# Shaping a minibinder against a DUF1643 protein

The target is a DUF1643 domain-containing protein from Streptosporangiaceae, possibly one domain of a larger chain.

Target sequence: MRVHSDNRQPGPPARATGRGAVIDGPYRYDLWRTWTTAAHPSTCAWVMLNPSTADHTSDDPTIRRCIAYSRAWGHGALVVRNLFAFRSRNPQELLSADDPVGPDNDLWLTAHLDGVDRVVLAWGTGRYPRLAGDRWRRVAALLAPRNPVCLRTAKDGQPVHPLYQRADLNPIPWKEAA

Starting binder, 67 residues: MSEALRRKLEYLVKALETPNDELAYDYLKEQLWRVRNADLSEEEQEIAFKAFREVKRIVKEREEARR

Predicted starting complex, target first:
């Protein structure tokens, strides 16, 4: 397991942005971005389906969308976690992975959540959140003490993925049949 | 192992010492967060995460033996 971080640069940067990821073989357990110089920025946690291509230096379209929402809501940082830690561009690969969740993912999902200011559920709809014995249910139970929010819910009650949503959405309480 | 690194691993010791499995997992989460935010060399991270996996294995085996 490796912690990759760009916030170790010598001296103050001209645009102070902390960024990094925790990667272990095929898994990404954590990713973070900071776009303020505040010592303790208001932080938004996003819980999505699974990691795609973003790493400690590169953002994908999903991460850029999460940053845009988080900035619009007044946050200075985000962290990204997932139902499944297995890195794949195509969620169909979750079906054939031996362990799509990852051995440490439940610990990472709950690590330092009492220190974030908002928890946003955004793992999408359909079959994939239900893999591994309704994985979404276990993660929802782990996160319930943080009173999570979402952008909106789909017809199946699942919190929608941030990609291709309206840019001006505000978070709403997530009230999946508890 | 340096004294500074050893102090950064204190949550692993706490996880081993407590008989309460739920609290042991809370200490393991704090250890992950401490290593994530620590300014550790690549070699120091390898030591820390190897130790974390070993302690997690011990806690899990202890928990399963009680069930």
């Amino acid at each position: 397991m490796r912690v990759h971080s760009d916030n170790r640069q010598p001296g103050p940067p001209a645009r102070a942005t902390g960024r990094g990821a925790v990667i272990d073989g095929p898994y990404r357990y954590d990713l973070w971005r900071t776009w303020t110089t505040a010592a303790h920025p208001s932080t938004c946690a996003w819980v999505m389906l699974n990691p795609s291509t973003a790493d400690h230096t590169s953002d994908d379209p999903t991460i850029r969308r999460c940053i845009a929402y988080s900035r619009a809501w007044g946050h200075g940082a985000l962290v990204v976690r997932n139902l499944f830690a297995f890195r794949s561009r195509n969620p169909q690969e979750l079906l054939s992975a031996d362990d799509p969740v990852g051995p440490d993912n439940d610990l990472w999902l709950t690590a330092h959540l009492d220190g974030v200011d908002r928890v946003v559920l955004a793992w999408g709809t359909g079959r994939y959140p239900r893999l591994a014995g309704d994985r979404w249910r276990r993660v929802a139970a782990l996160l319930a003490p943080r009173n999570p929010v979402c952008l909106r819910t789909a017809k199946d009650g699942q919190p929608v993925h941030p990609l291709y949503q309206r840019a001006d959405l505000n978070p709403i309480p997530w009230k999946e049949a508890a | 192992m340096s004294e500074a690194l050893r102090r950064k691993l204190e949550y692993l010791v706490k996880a081993l010492e407590t008989p309460n499995d739920e609290l042991a997992y809370d200490y393991l989460k704090e250890q992950l967060w401490r290593v994530r935010n620590a300014d550790l060399s690549e070699e120091e991270q390898e030591i820390a995460f190897k130790a974390f996996r070993e302690v997690k294995r011990i806690v899990k085996e202890r928990e399963e033996a009680r069930r």

The site combines a target helix carrying D104, L107, W108 and T110, the nearby loop residues P103, A111 and H112, and strand residues including R2, V3, D24, D30 and W32. The binder faces it with helices 2 and 3, which are joined by a short loop.

Every structure here is modelled, and every statement about binding comes from a calculation on the modelled interface, with nothing measured. Each step makes one substitution in the working design, meaning the best binder so far, and is compared with it.

## Helix 2 and the connecting loop

What does W33->K, a lysine for the tryptophan in the binder's helix 2, do to binding?

Prediction: The variant binds more weakly in the model, so W33 stays. Tryptophan lies against the target's H112 and hydrogen-bonds to it. Lysine still rests on H112 and forms a salt bridge with the target's D114, but the hydrogen bond is gone, and the binder's E30 now sits near the like-charged D114. An exposed salt bridge probably makes poor compensation for a broad ring that both packs and bonds.

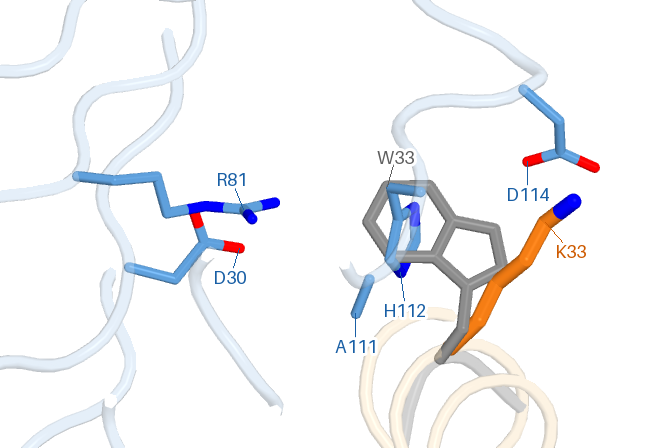
W33->K beside the target's H112 and D114, with the old side chain in gray, the new one in orange and target residues in blue. Each close-up shows one of several predicted models, with close polar atoms joined by dashes; the text goes by what most predictions agree on, which may be fewer bonds.

How does the binder respond to D39->N, which turns a loop carboxylate into an amide?

Prediction: Predicted affinity falls sharply, and the substitution is dropped. D39 only grazes the target's R8, yet with asparagine the model cannot place the binder reliably. The negative charge may help near that arginine or stabilize the loop, though so light a contact leaves the cause uncertain.

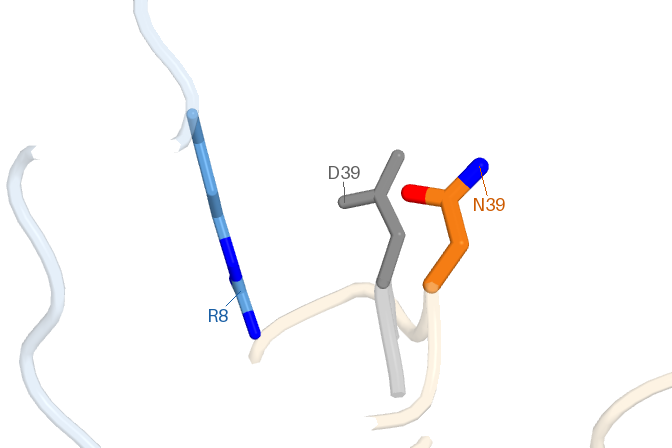
D39->N near the target's R8, with the variant overlaid on the earlier design's pose.

## Helix 3 and the loop leading into it

Does it matter if E46->D shortens an acidic side chain in the binder's helix 3 by one carbon?

Prediction: This variant is predicted to bind much more tightly and becomes the working design. E46 has no lasting contact with the target, whereas D46 forms a salt bridge with the target's R2. The binder's E42 gives up its own bridge to R2 and makes a backbone hydrogen bond with it instead, and Q45 also hydrogen-bonds to R2. Farther along, the binder's R53 gains a salt bridge with the target's D104. The shorter side chain seems to hold its charge where R2 can meet it, letting the neighbors settle.

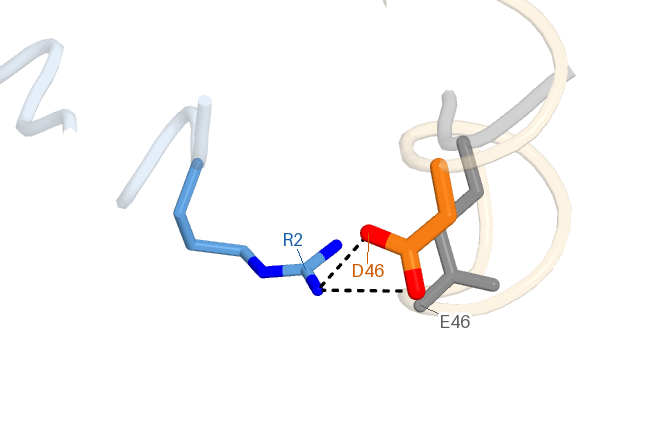
E46->D beside the target's R2.

What follows when L40->Y puts an aromatic ring in the binder's loop?

Prediction: The calculation strongly disfavors it, and L40 remains. The leucine makes no sustained contact with the target, and the tyrosine variant has no dependable pose. The larger ring might disturb how the loop packs between the helices, but there is no interface contact to explain the result.

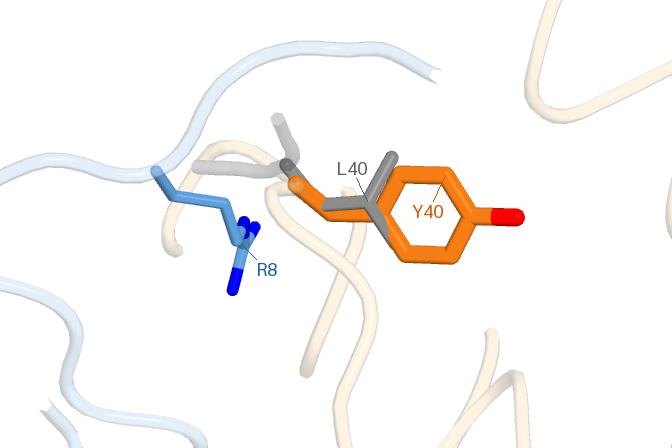
L40->Y superimposed on the earlier design's pose, with the target's R8 shown.

And what of D39->G, which removes that loop side chain altogether?

Prediction: The variant is predicted to bind far more weakly and is set aside. In the current working design D39 has no persistent target contact, yet glycine, like asparagine, leaves the binder's placement uncertain. Both replacements remove the carboxylate, which suggests that it supports the loop's shape or the local charge balance.

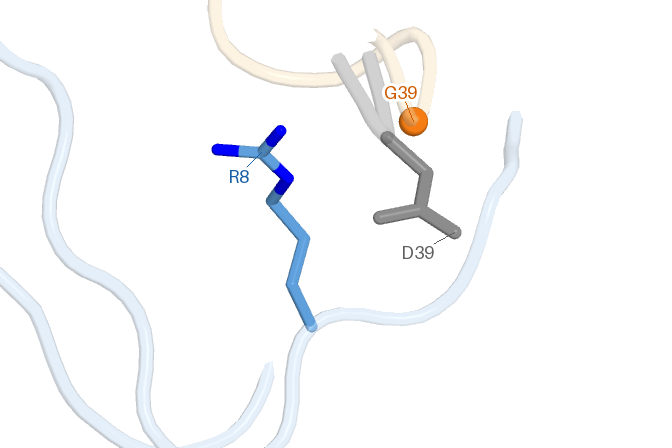
D39->G placed on the earlier design's pose, near the target's R8.

## Along helix 2

How does Q31->I fare, exchanging a polar side chain in the binder's helix 2 for a branched hydrophobic one?

Prediction: Predicted affinity rises, and I31 joins D46 in the working design. Neither glutamine nor isoleucine holds a contact with the target. The difference appears at the binder's K29, which gains a hydrogen bond to the target's T110 and packs against A111. Isoleucine may adjust the binder's internal packing and so present helix 2 a little differently.

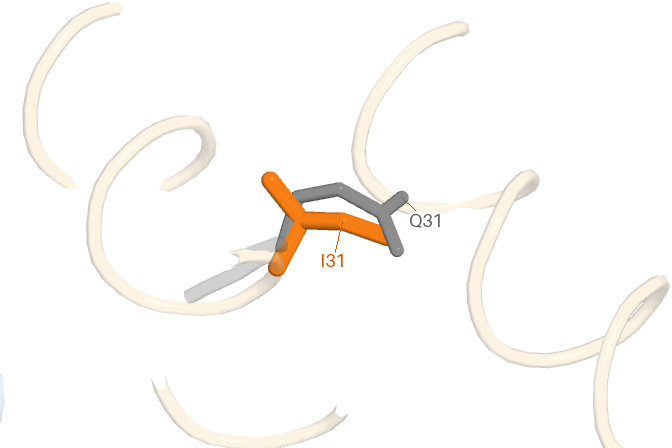
Q31->I, with no target residue close enough to draw.

What happens when R34->M takes a positive charge off the same helix?

Prediction: The calculation disfavors it, so R34 is kept. Neither side chain engages the target. The binder's Y25 picks up packing against the target's L107, but that does not account for a loss, and the cause may lie within the binder.

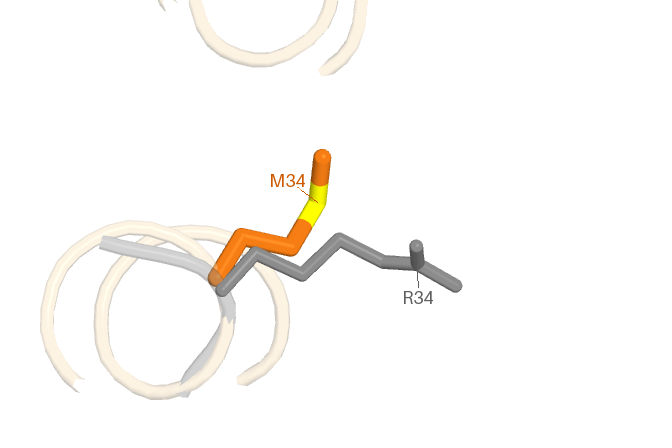
R34->M, with no target residue within drawing range.

Does K29->R, one basic residue for another in helix 2, make a difference?

Prediction: The variant is predicted to bind more tightly, and R29 is carried forward. Lysine packs against the target's L107, T110 and A111 and hydrogen-bonds to T110. Arginine keeps only the packing on T110 and A111. Its flat guanidinium group may suit the end of the target helix, but the contacts alone do not explain the gain.

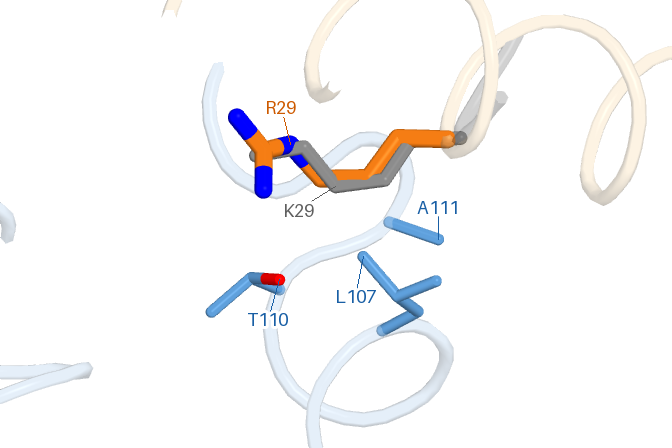
K29->R with the target's L107, T110 and A111.

What is the effect of N37->T at the end of the binder's helix 2?

Prediction: Predicted affinity drops steeply, and N37 stays. Neither residue has a stable target contact, but in the variant the binder's R36 lies close to the target's R81, bringing positive charges together. Asparagine often suits the end of a helix, and the beta-branched threonine may distort this one enough to shift R36.

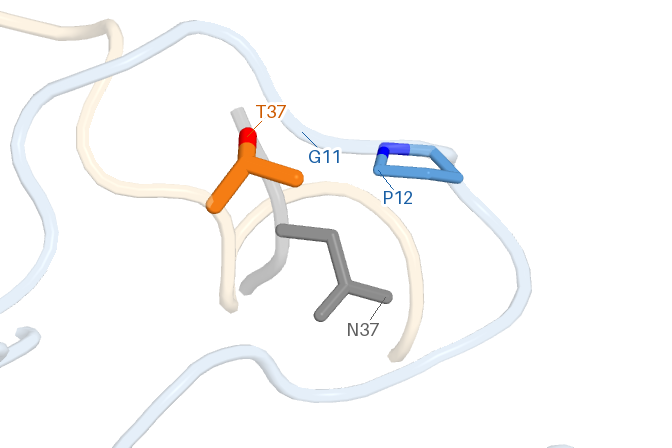
N37->T near the target's G11 and P12.

## Across the binder's framework

What does A51->G, the removal of a methyl group from helix 3, change?

Prediction: Predicted affinity is about the same, and the working design keeps A51. Neither residue makes steady contact with the target. Glycine generally destabilizes helices, but no clear cost shows here.

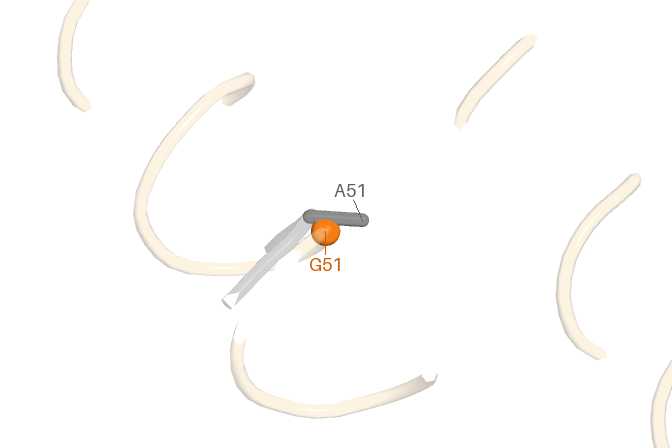
A51->G, with no target residue near enough to show.

How about E17->K, a charge reversal in the binder's helix 1?

Prediction: The calculation is essentially indifferent, and E17 is retained. Both side chains stay clear of the target, which probably explains why the sign of the charge matters so little.

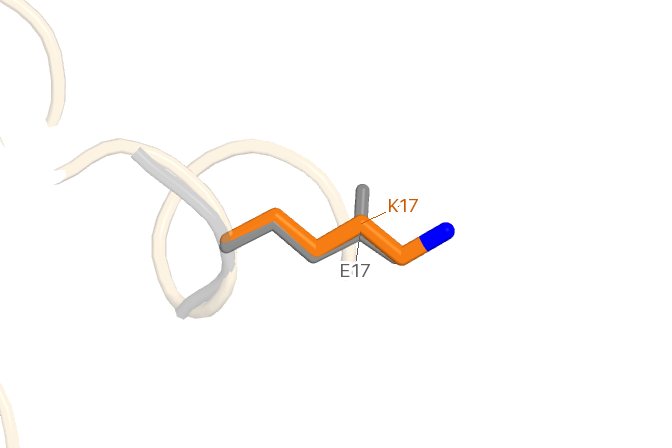
E17->K, with no target residue close enough to appear.

What does L40->Y do now that the working design also carries I31 and R29?

Prediction: It is predicted to bind more weakly, though the loss is smaller than before, and L40 again stays. This time the binder can be placed, and tyrosine, like leucine, forms no lasting target contact. A penalty in both backgrounds suggests that leucine fits the binder's own structure better.

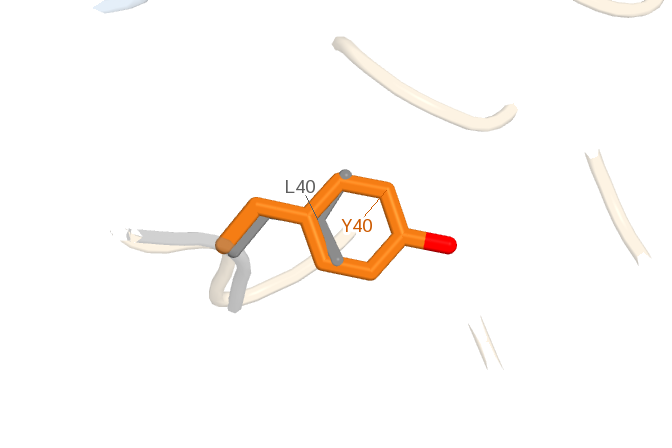
L40->Y in the updated working design, with no target residue close enough to draw.

## Facing the target helix and its flanking loops

How does the calculation judge R53->Y, an aromatic residue for an arginine in the binder's helix 3?

Prediction: The variant is strongly disfavored by the calculation and is not adopted. R53 forms salt bridges with the target's D24 and D104. Tyrosine hydrogen-bonds to both and packs on D104, while the binder's Q45 gains packing on the target's R2. The partners are preserved but the charge is lost, and these neighboring carboxylates probably need a cation between them.

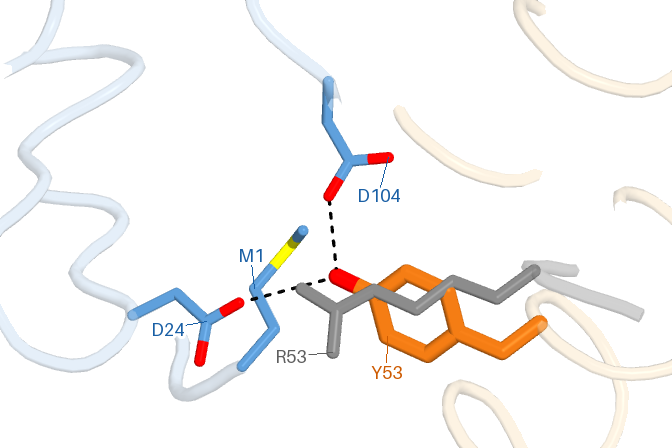
R53->Y with the target's M1, D24 and D104.

What comes of F52->W, which enlarges the aromatic ring next door?

Prediction: Predicted affinity falls, so F52 is kept. Phenylalanine packs against the target's L107. Tryptophan does too, and also presses on D104. The added bulk may crowd an aspartate that serves the binder better as a salt-bridge partner.

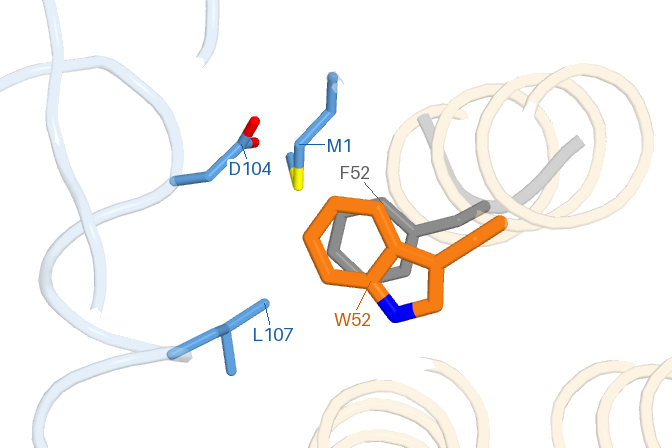
F52->W with the target's M1, D104 and L107.

Back in helix 2, what does the purely hydrophobic replacement W33->L do?

Prediction: The variant is predicted to bind more weakly, and tryptophan stays. Leucine packs against the target's A111 and H112 but cannot hydrogen-bond to H112. The binder's R36 also gains contact with the target's V22 and approaches the like-charged R81. Lysine and leucine both retain packing on H112 and both lose the hydrogen bond, so the indole's combination of shape and bonding is probably what counts.

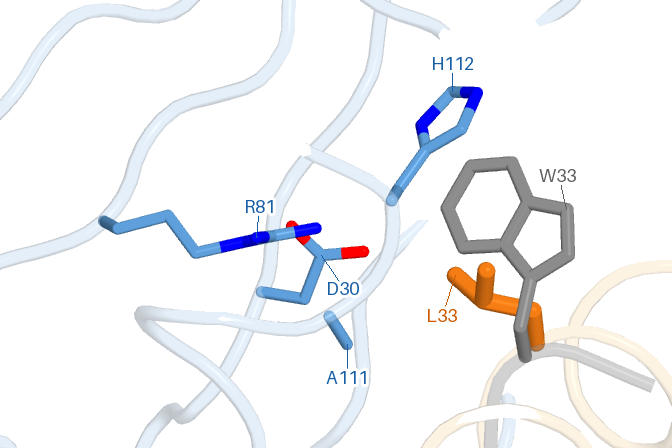
W33->L with the target's A111 and H112, and D30 and R81 also shown.

What if L28->V trims a hydrophobic side chain in the binder's helix 2?

Prediction: Predicted affinity falls a long way, and the substitution is discarded. Both residues merely brush the target's L107, so the contacts do not explain the loss. Valine is shorter and less suited to a helix, and may weaken the support beneath the binding face.

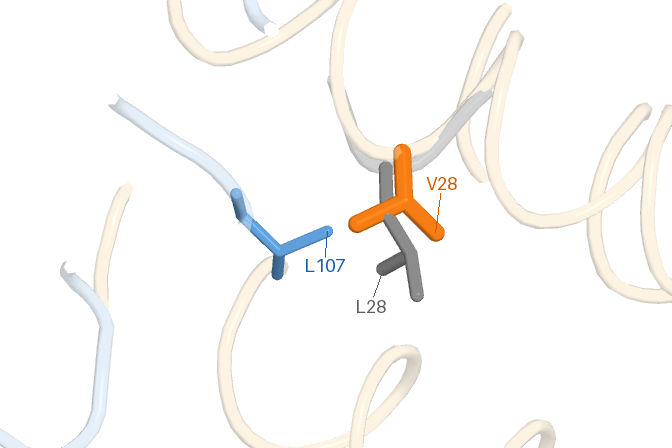
L28->V near the target's L107.

How does K56->H, an imidazole for the lysine in the binder's helix 3, affect binding?

Prediction: The variant is predicted to bind much more weakly, and K56 remains. Lysine hydrogen-bonds to the backbone of the target's P103, forms a salt bridge with D104 and packs against L107. Histidine packs on D104 and L107 and hydrogen-bonds to D104, but loses the salt bridge and the bond to P103. The binder's Y25 and L28 gain packing on L107, while E42 loses its backbone hydrogen bond with the target's R2. Shorter and mostly neutral, histidine probably lacks both the reach and the charge this spot calls for.

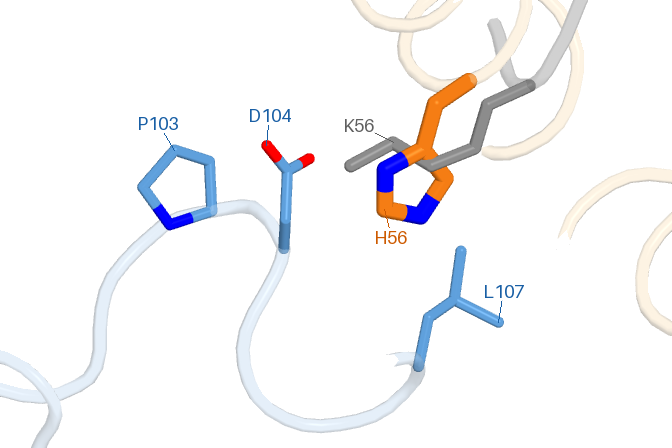
K56->H with the target's P103, D104 and L107.

## What this target wants

The best design overall carries E46->D, Q31->I and K29->R. It is predicted to bind far more tightly than the starting binder, and its interface is modelled with confidence.

Final sequence: MSEALRRKLEYLVKALETPNDELAYDYLREILWRVRNADLSEEEQDIAFKAFREVKRIVKEREEARR

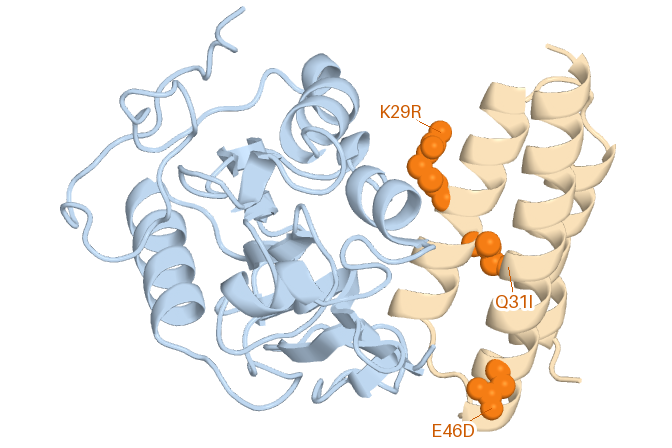
The whole final complex, with the target in pale blue, the binder in pale orange and the side chains that differ from the start as orange spheres.

The predictions favor a hydrophobic center bordered by well-placed charges. In that center, the binder's L32 covers the target's L107 and W108, F49 meets M1, V3 and W108, and F52 rests on L107. L32 and F49 are never varied, so their importance is inferred from contacts alone. At position 52, phenylalanine is favored over the bulkier tryptophan.

On helix 3, the calculation prefers a short acid at binder position 46 for the target's R2, with E42 and Q45 hydrogen-bonding to the same strand. It also prefers long, positive side chains at the acidic patch: R53 for the target's D24 and D104, and K56 for D104 and the P103 backbone. On helix 2, it favors W33 against the target's H112 and R29 over T110 and A111. The binder's R36, also never varied, pairs with the target's D30 and lies on W32 and W108.

The predictions argue against trading salt bridges for neutral hydrogen bonds, and against changes that bring the binder's R36 near the target's R81. They also favor keeping the binder's L28, I31, R34, N37, D39 and L40, which have little or no direct contact and may instead hold the binding helices in position.